# Design review: a nanobody against a HicA-family toxin

One tryptophan, set on a strand, is the most distinctive feature of this site. The target was an addiction module toxin of the HicA family, from the Parcubacteria group, and the sequence used may be a single domain of it. HicA toxins are generally known as RNA-cutting enzymes held in check by a partner antitoxin. The binder was a nanobody. All the structures and binding outcomes below were computed from predicted interfaces; none has been measured.

Target sequence: MPKLPIINSRQMVGVLKKFGFVELRHKSSSHLMLKHPDGRWTIVPIHGGRDIPKGTLKSILKATDISLEDLIKNL

Starting binder sequence: QVQLQESGGGLVQAGGSLRLSCAASGTLSNIVAVGWYRQAPGKERELVAGIMRVGLIWYADSVKSRFTISRDNAKNTVYLQMNSLKPEDTAVYYCAAFEGSGRRPSYWGQGTQVTVSS

Computed backbone of the complex, before any changes:
Amino acid sequence: MPKLPIINSRQMVGVLKKFGFVELRHKSSSHLMLKHPDGRWTIVPIHGGRDIPKGTLKSILKATDISLEDLIKNL
Amino acid sequence: QVQLQESGGGLVQAGGSLRLSCAASGTLSNIVAVGWYRQAPGKERELVAGIMRVGLIWYADSVKSRFTISRDNAKNTVYLQMNSLKPEDTAVYYCAAFEGSGRRPSYWGQGTQVTVSS
Repeated sequence: MPKLPIINSRQMVGVLKKFGFVELRHKSSSHLMLKHPDGRWTIVPIHGGRDIPKGTLKSILKATDISLEDLIKNL
Repeated sequence: QVQLQESGGGLVQAGGSLRLSCAASGTLSNIVAVGWYRQAPGKERELVAGIMRVGLIWYADSVKSRFTISRDNAKNTVYLQMNSLKPEDTAVYYCAAFEGSGRRPSYWGQGTQVTVSS
């Protein structure tokens, strides 16, 4: 299994968009909702470009059904 | 299998408060998120608050600052505290639990009616 990368919220959002997720933008939010037309959703923290904690990254990948390999390939 | 049971709905005057509960049972190890949805008569069901297993929380703008989602892991229960209620909050409120790995459909509770009188 490849190692979890160190990525920020901008990179995570970019990958999510490649897999068909769409931002639900709201005024003044520190957490960003992304939704897929098939009903999947996840929340991504957007704290000043900081790296996403590894536990949070794992949970996002699980909620969105994106493999670690696909994440890395689409960075 | 996951079963969800909502409770705590009722009739309340505008400006009042209610606390909804969503008790979960069954095999919960794969649940990654819980959402509270509402559906007003003649309208589509909408997500109003979500909480991920890792503690990330989101609110729709229409309920932000008035509603608070929380969970009690010992009771396998997710709560929605609803303060400063308005007549436009009147709806059937549903909780839904999400498994990862792209599973559809999500598990849904039966719904609980919230009615806010002016």

Residues are numbered sequentially along each chain, not by an antibody scheme.

The tryptophan is W41 of the target. In the starting model, the binder's A33, L47 and F98 packed against it, and Y37 hydrogen-bonded to it. Around W41 the target offered two other surfaces. One was a strand patch of M33, I43 and P45, with H31 alongside, met by the binder's L56 and W58. The other was a helical face including T56, S59, I60, K62 and A63, met by V32, M52 and V54. At the edge, the binder's D61 hydrogen-bonded to H26, and K64 to the backbone of S28.

## Mutant 1: L56I + G100F

Due to L56I + G100F, the interaction was predicted to be undermined. In the current lead, L56 in CDR2 packed on the target's H31, I43 and P45, while G100 in CDR3 only grazed K62 and A63. The model found no reliable placement for the mutant, so its new contacts could not be read. Isoleucine matches leucine in size and greasiness but branches differently, so a poorer fit of shape is one possible reason. G100F may have contributed as well. The lead stayed unchanged.

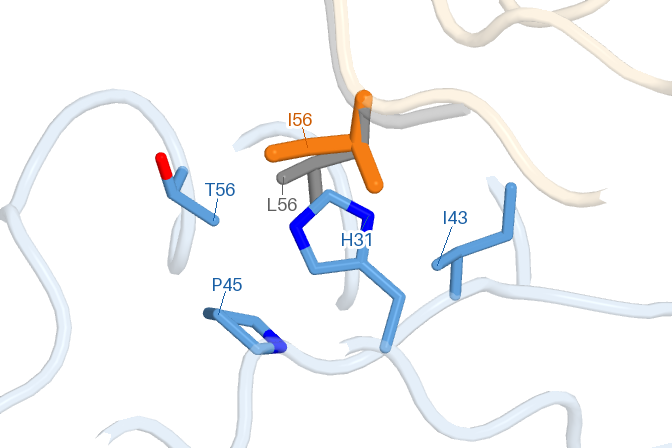
Close-up of L56I laid onto the earlier pose, with the old side chain gray, the new one orange and target residues H31, I43, P45 and T56 blue. Only one of the repeated predictions is pictured each time, with dashes for its possible hydrogen bonds; the text counts only contacts that most of the models share.

## Mutant 2: V32D + V54S + G100R

V32D + V54S + G100R — predicted call: worse. V32, in CDR1, had packed on the target's K62 and A63, V54 in CDR2 on T56 and S59, and G100 had lightly touched K62 and A63. No dependable pose emerged for the mutant. Aspartate's charge might have suited K62, but it gave up valine's greasy surface beside A63, which may have cost more. With three mutations together, that remains a guess. None was carried forward.

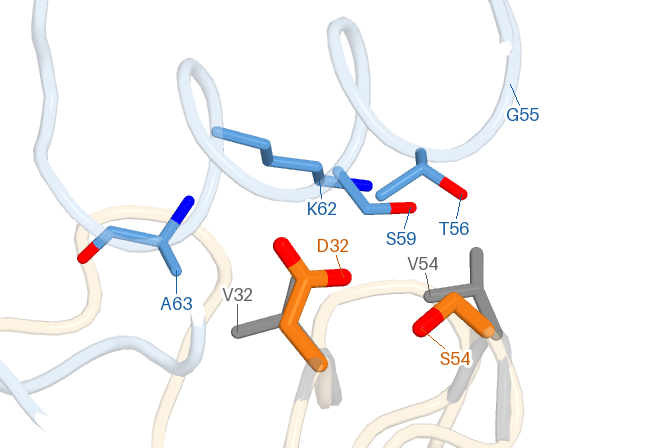
Close-up of V32D and V54S laid onto the earlier pose, with target residues G55, T56, S59, K62 and A63.

## Mutant 3: S29D + M52F

Here's the takeaway for S29D + M52F: binding was predicted to deteriorate. S29, in CDR1, had made only a slight contact with the target's K62. M52, in CDR2, did more, packing on I43, S59 and I60 where strand and helix meet the binder. The mutant's own contacts could not be resolved. Phenylalanine is greasy too, but its stiff ring probably could not follow that surface as methionine's flexible chain did. The current lead was kept.

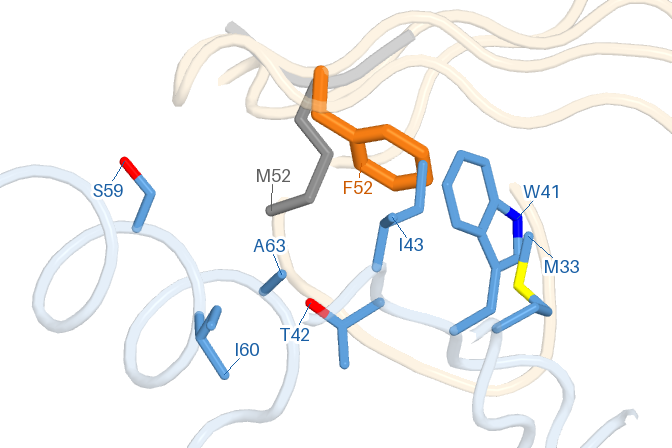
Close-up of M52F laid onto the earlier pose, with target residues M33, W41, T42, I43, S59, I60 and A63.

## Mutant 4: V54L + I57L + S101A

Due to V54L + I57L + S101A, the interaction was expected to be undermined. V54 had packed on the target's T56 and S59. I57, also in CDR2, hydrogen-bonded to H31 through its backbone, and S101 in CDR3 brushed K62 and D65. The model offered no trustworthy arrangement for the replacements. Leucine is bulkier than valine, so crowding against the helix is a plausible reason, though the other two mutations were not ruled out. The lead did not change.

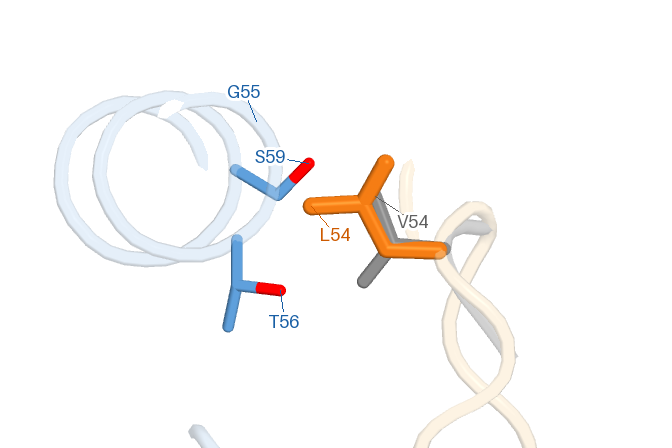
Close-up of V54L laid onto the earlier pose, with target residues G55, T56 and S59.

## Mutant 5: V34F + M52N

V34F + M52N — predicted call: worse. V34, in CDR1, had only skimmed the target's W41, whereas M52 had packed on I43, S59 and I60. Again the mutant's pose was too uncertain to interpret. Asparagine is shorter and polar, so it was probably a poor stand-in for methionine against the greasy I43 and I60. The added ring at position 34 could also have mattered. Both mutations were dropped.

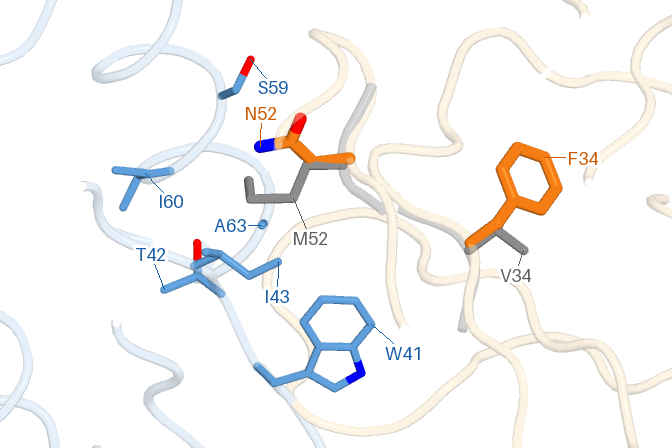
Close-up of V34F and M52N laid onto the earlier pose, with target residues W41, T42, I43, S59, I60 and A63.

## Mutant 6: G35Y + I57L

Here's the takeaway for G35Y + I57L: binding was predicted to deteriorate. G35, in CDR1, had lain lightly against the target's W41, and I57 had held H31 through a backbone hydrogen bond. Neither contact could be followed into the mutant, which lacked a settled pose. Tyrosine put a large side chain where glycine had none, so crowding near W41 is the likeliest reason, though not an isolated one. The lead stood.

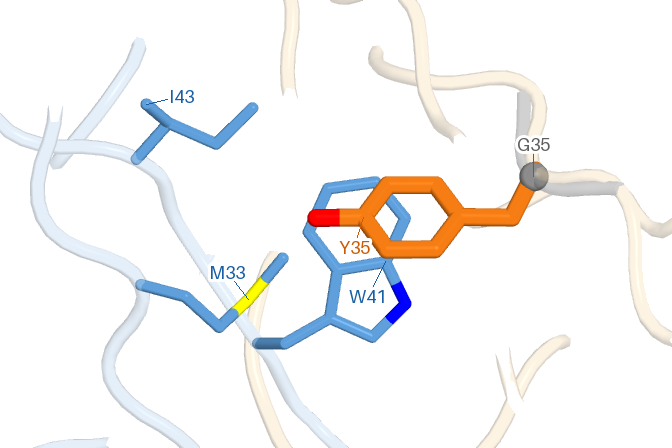
Close-up of G35Y laid onto the earlier pose, with target residues M33, W41 and I43.

## Mutant 7: V54Q + S101L

Due to V54Q + S101L, the interaction was predicted to be undermined. V54 had packed on the target's T56 and S59, and S101 had just reached K62 and D65. The model did not commit to a position for either new side chain. Glutamine is longer and more polar than valine, and probably replaced a compact fit with a looser one. Leucine at 101 was a second large change, so the blame could not be divided. Neither mutation was kept.

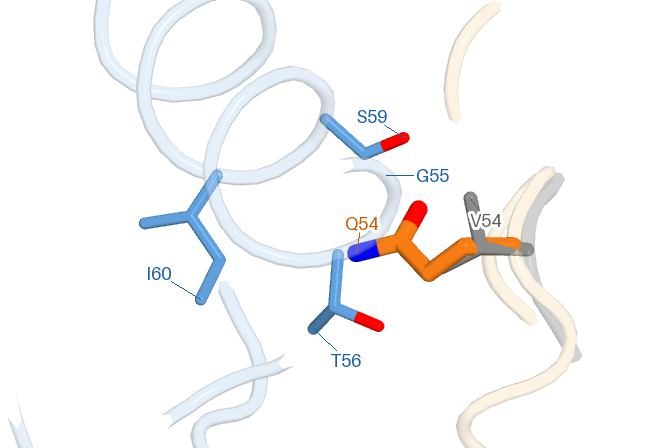
Close-up of V54Q laid onto the earlier pose, with target residues G55, T56, S59 and I60.

## Mutant 8: I51F + S101P

I51F + S101P — predicted call: worse. I51, in CDR2, had made a marginal contact with the target's W41, and S101 an equally thin one with K62 and D65. The mutant's pose was not clear enough to show what replaced them. Such slight contacts do not explain the result. Proline stiffens the backbone, so a disturbed CDR3 is a tentative possibility. The current lead remained in place.

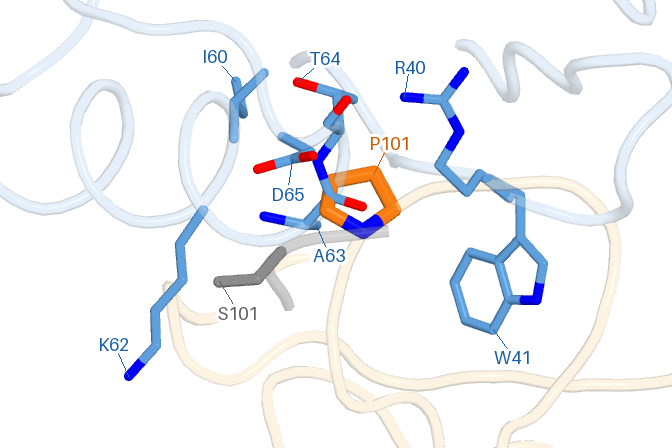
Close-up of S101P laid onto the earlier pose, with target residues R40, W41, I60, K62, A63, T64 and D65.

## Mutant 9: L56I + G100R + S101T

Here's the takeaway for L56I + G100R + S101T: binding was predicted to deteriorate. L56 had packed on the target's H31, I43 and P45, while G100 and S101 had only light contacts around K62, A63 and D65. No firm pose was available for comparison. Arginine at 100 would have brought positive charge towards K62, which is also positive, so repulsion may have contributed. L56I was present too, and the effects could not be separated. The lead was retained.

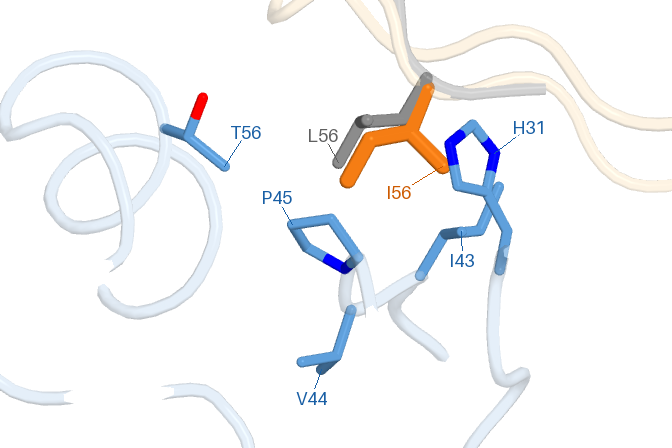
Close-up of L56I laid onto the earlier pose, with target residues H31, I43, V44, P45 and T56.

## Mutant 10: G50L + I57T

Due to G50L + I57T, the interaction was predicted to be essentially undisturbed. G50, in CDR2, had skimmed the target's W41 and I43; L50 packed properly on W41. T57 kept the backbone hydrogen bond to H31. The pose shifted, however. M52 gained W41 but lost I60, V32 lost A63, and Y37 lost its hydrogen bond to W41. G102 gained a backbone hydrogen bond to W41, while R103 came close to R40, another positive charge. Gains and losses probably cancelled out. With no clear advantage, the mutant was not adopted.

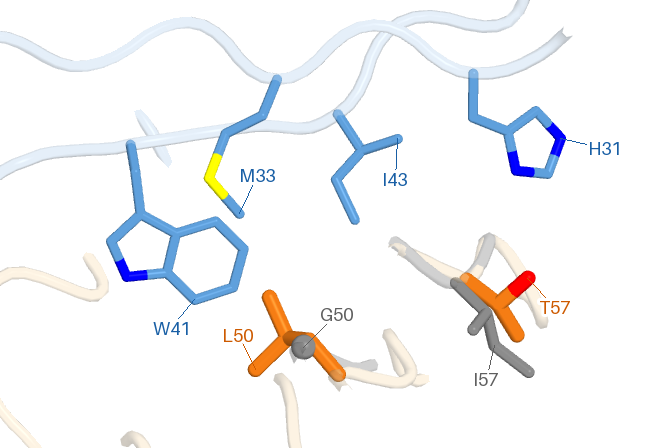
Close-up of G50L and I57T, with target residues H31, M33, W41 and I43.

## Mutant 11: G50S + L56M + R104Y

G50S + L56M + R104Y — predicted call: worse. G50 had lightly touched the target's W41 and I43, L56 had packed on H31, I43 and P45, and R104 in CDR3 had grazed D38 and R40. The new contacts could not be established with confidence. Methionine is greasy but unbranched, and may have filled the space beside I43 and P45 less well than leucine. The three mutations were not tested apart. All were set aside.

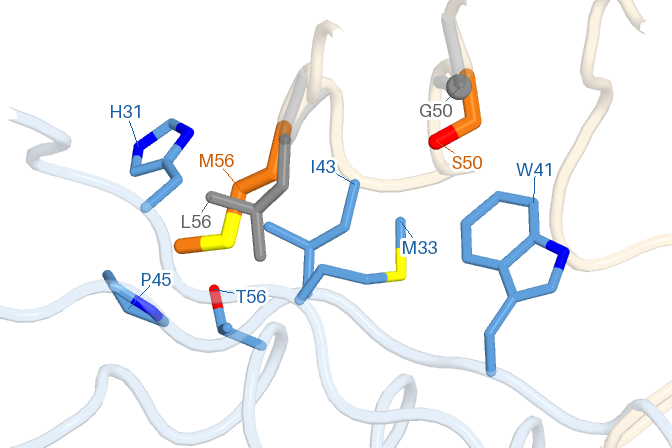
Close-up of G50S and L56M laid onto the earlier pose, with target residues H31, M33, W41, I43, P45 and T56.

## Mutant 12: R53S + I57T + G102R

Here's the takeaway for R53S + I57T + G102R: binding was predicted to improve by a large margin. R53, in CDR2, had no steady contact with the target; S53 lightly touched S59. T57 preserved the backbone hydrogen bond to H31. In CDR3, G102 had brushed D65, and R102 brushed R40 instead. M52 also gained packing on T42. These changes look too small to explain the size of the gain, and credit could not be assigned to one mutation. All three entered the current lead.

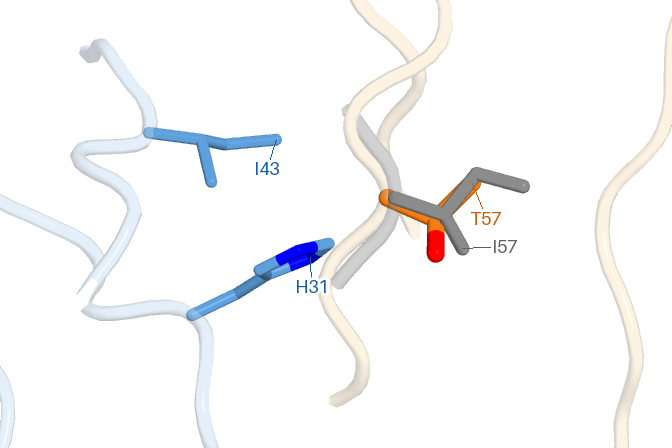
Close-up of I57T, with target residues H31 and I43.

## Mutant 13: S29D + V54L + L56F

Due to S29D + V54L + L56F, the interaction was predicted to be severely undermined. In the new lead, S29 grazed the target's K62, V54 packed on S59, and L56 packed on H31, I43 and P45. None of these could be traced reliably in the mutant. Phenylalanine is larger and flatter than leucine, so a poor fit on the strand patch may have contributed, alongside the bulkier residue at 54. The current lead was unaffected.

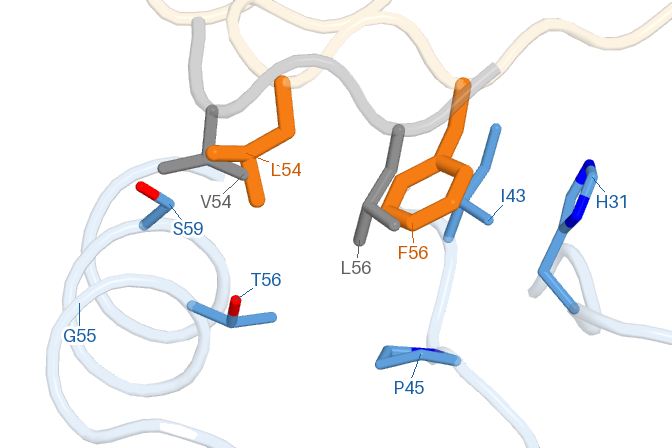
Close-up of V54L and L56F, with target residues H31, I43, P45, G55, T56 and S59.

## Mutant 14: A33T + R103G

A33T + R103G — predicted call: far better. A33, in CDR1, had packed on the target's W41, and T33 did the same. Position 103, in CDR3, had no steady contact before or after. Elsewhere, V32 gained packing on S59 and F98 gained packing on A63. This wider contact with the helix may have helped, but the two mutations came as a pair and neither could claim the gain. Both were carried forward.

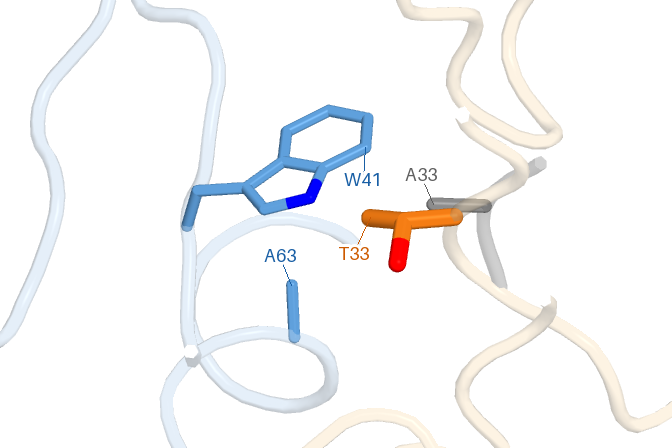
Close-up of A33T, with target residues W41 and A63.

## Mutant 15: L56V + P105L

Here's the takeaway for L56V + P105L: binding was predicted to deteriorate sharply. L56 had packed on the target's H31, I43 and P45; V56 kept the first two and lost P45. Position 105, in CDR3, had no steady contact with either residue. M52 also lost T42, and F98 lost R40 and A63. Valine is shorter than leucine, which probably explains the lost reach to P45, though P105L was not excluded as a cause. The lead was left alone.

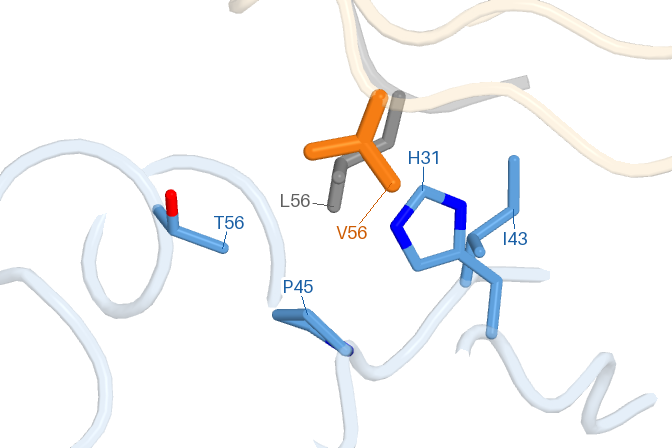
Close-up of L56V, with target residues H31, I43, P45 and T56.

## Mutant 16: N30G + R104S

Due to N30G + R104S, the interaction was predicted to be largely undisturbed. N30, in CDR1, had lightly touched the target's K62, and G30 still did. R104 had grazed D38 and R40, while S104 made no steady contact. F98 also lost its packing on R40 and A63. Since the outcome barely moved, those CDR3 contacts probably contributed little. The mutant offered no clear gain, so the lead kept N30 and R104.

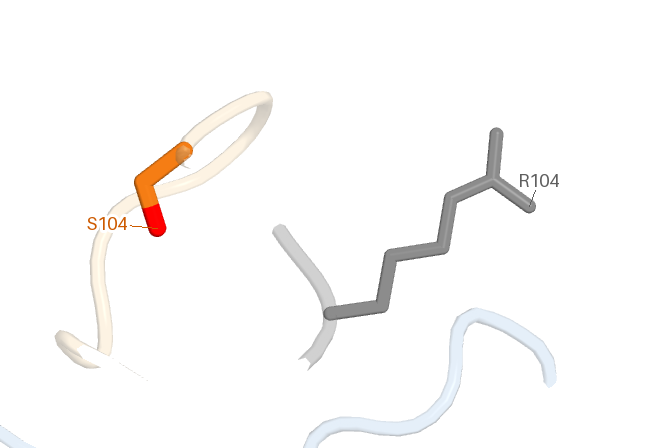
Close-up of R104S, with the old binder laid onto the new pose and no target residue near enough to be drawn.

## Mutant 17: I51P + R102Y

I51P + R102Y — predicted call: far worse. I51 had skimmed the target's W41. R102 had by then formed a backbone hydrogen bond to D65, which could not be confirmed in the mutant because its pose was unreliable. Proline restricts the backbone, so it may have disturbed the shape of CDR2. Whether that or the tyrosine did more harm was left open. Both mutations were rejected.

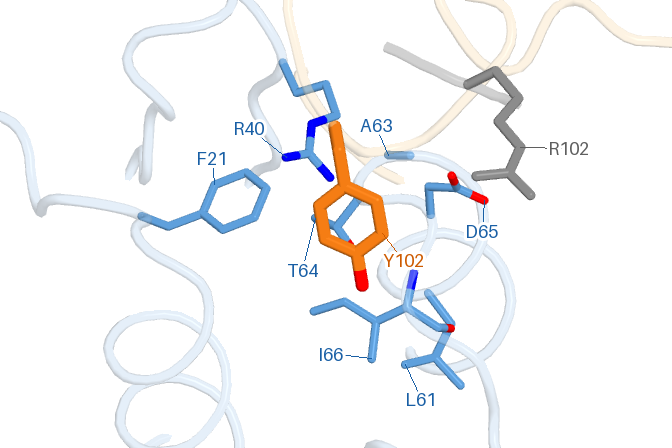
Close-up of R102Y laid onto the earlier pose, with target residues F21, R40, L61, A63, T64, D65 and I66.

## Mutant 18: M52F + V54Q + W58M

Here's the takeaway for M52F + V54Q + W58M: binding was predicted to deteriorate greatly. All three positions lay in CDR2. M52 had packed on the target's T42, I43, S59 and I60, V54 on T56 and S59, and W58 on L24, M33 and I43. The model gave no confident replacement for this network. Methionine lacks tryptophan's broad aromatic face, so lost cover over M33 and I43 is a likely contributor. The lead was preserved.

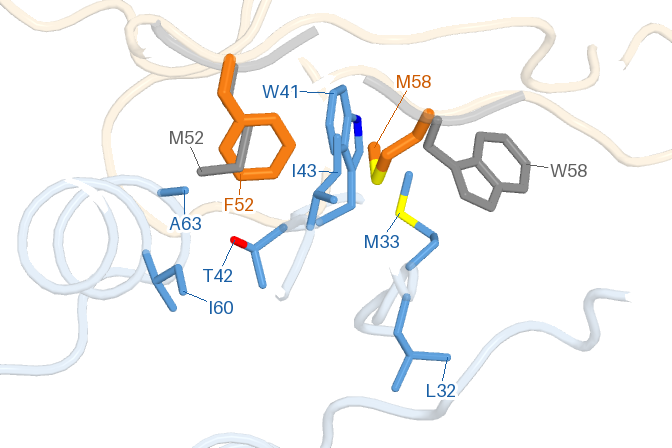
Close-up of M52F and W58M laid onto the earlier pose, with target residues L32, M33, W41, T42, I43, I60 and A63.

## Mutant 19: F98S + R104S

Due to F98S + R104S, the interaction was predicted to be reinforced. F98, in CDR3, had packed on the target's R40 and A63, and S98 made no steady contact. S104 lightly touched D38 and G39, where R104 had touched D38 and R40. N30 gained a backbone hydrogen bond to K62. Mutant 16 had lost the same F98 packing without a clear penalty, so that ring was probably dispensable. The contacts do not fully explain the gain, which belonged to the pair. Both mutations joined the lead.

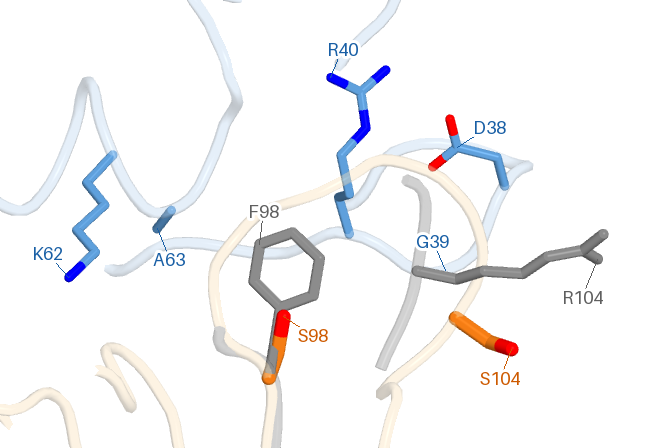
Close-up of F98S and R104S, with target residues D38, G39, R40, K62 and A63.

## The final design

The last lead was the best overall, and was predicted to bind far better than the starting design through a confidently modelled interface. It combined A33T, R53S, I57T, F98S, G102R, R103G and R104S.

Final binder sequence: QVQLQESGGGLVQAGGSLRLSCAASGTLSNIVTVGWYRQAPGKERELVAGIMSVGLTWYADSVKSRFTISRDNAKNTVYLQMNSLKPEDTAVYYCAASEGSRGSPSYWGQGTQVTVSS

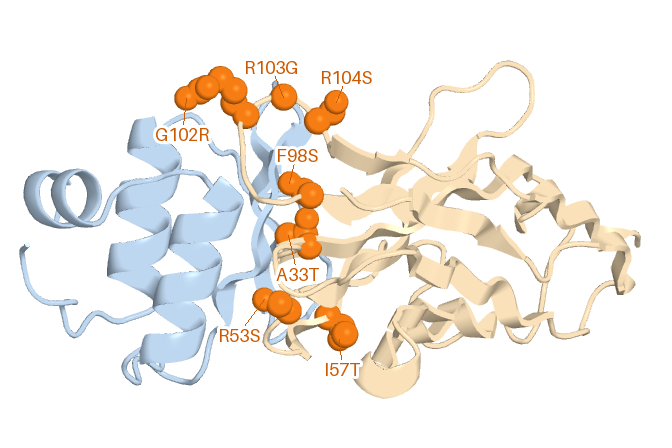
The whole final complex, with the target pale blue, the binder pale orange and the side chains that differ from the start shown as orange spheres.

## What this target wants from a binder

The predictions favored a greasy, closely shaped CDR2. Leucine at 56 suited H31, I43 and P45; isoleucine, methionine, phenylalanine and valine all appeared in weaker mutants. Methionine at 52 bridged strand and helix, and neither phenylalanine nor asparagine replaced it successfully. Valine at 54 suited T56 and S59 better than any set containing serine, leucine or glutamine. Tryptophan at 58 covered L24, M33 and I43. Every one of these replacements came with other mutations, so the pattern is suggestive, not proven.

Around W41, the final model favored a small residue at 33, with threonine working well, supported by L47 and a hydrogen bond from Y37. Valine at 32 met S59, K62 and A63. K64 held the backbone of S28. L47, Y37 and K64 were never varied, so their importance rests on contacts alone. At 57 the useful contact with H31 came from the backbone, and threonine preserved it.

CDR3 rewarded restraint. Serine at 98 and 104, glycine at 103 and arginine at 102 all belonged to the final design, although their separate effects are unknown. The predictions advise against bulk at 35, proline at 51 and acidic residues at 29 or 32, again with the doubt that comes from grouped mutations. Changes at 100 and 101 never appeared in an improved mutant, so G100 and S101 are best left alone until each is tested singly.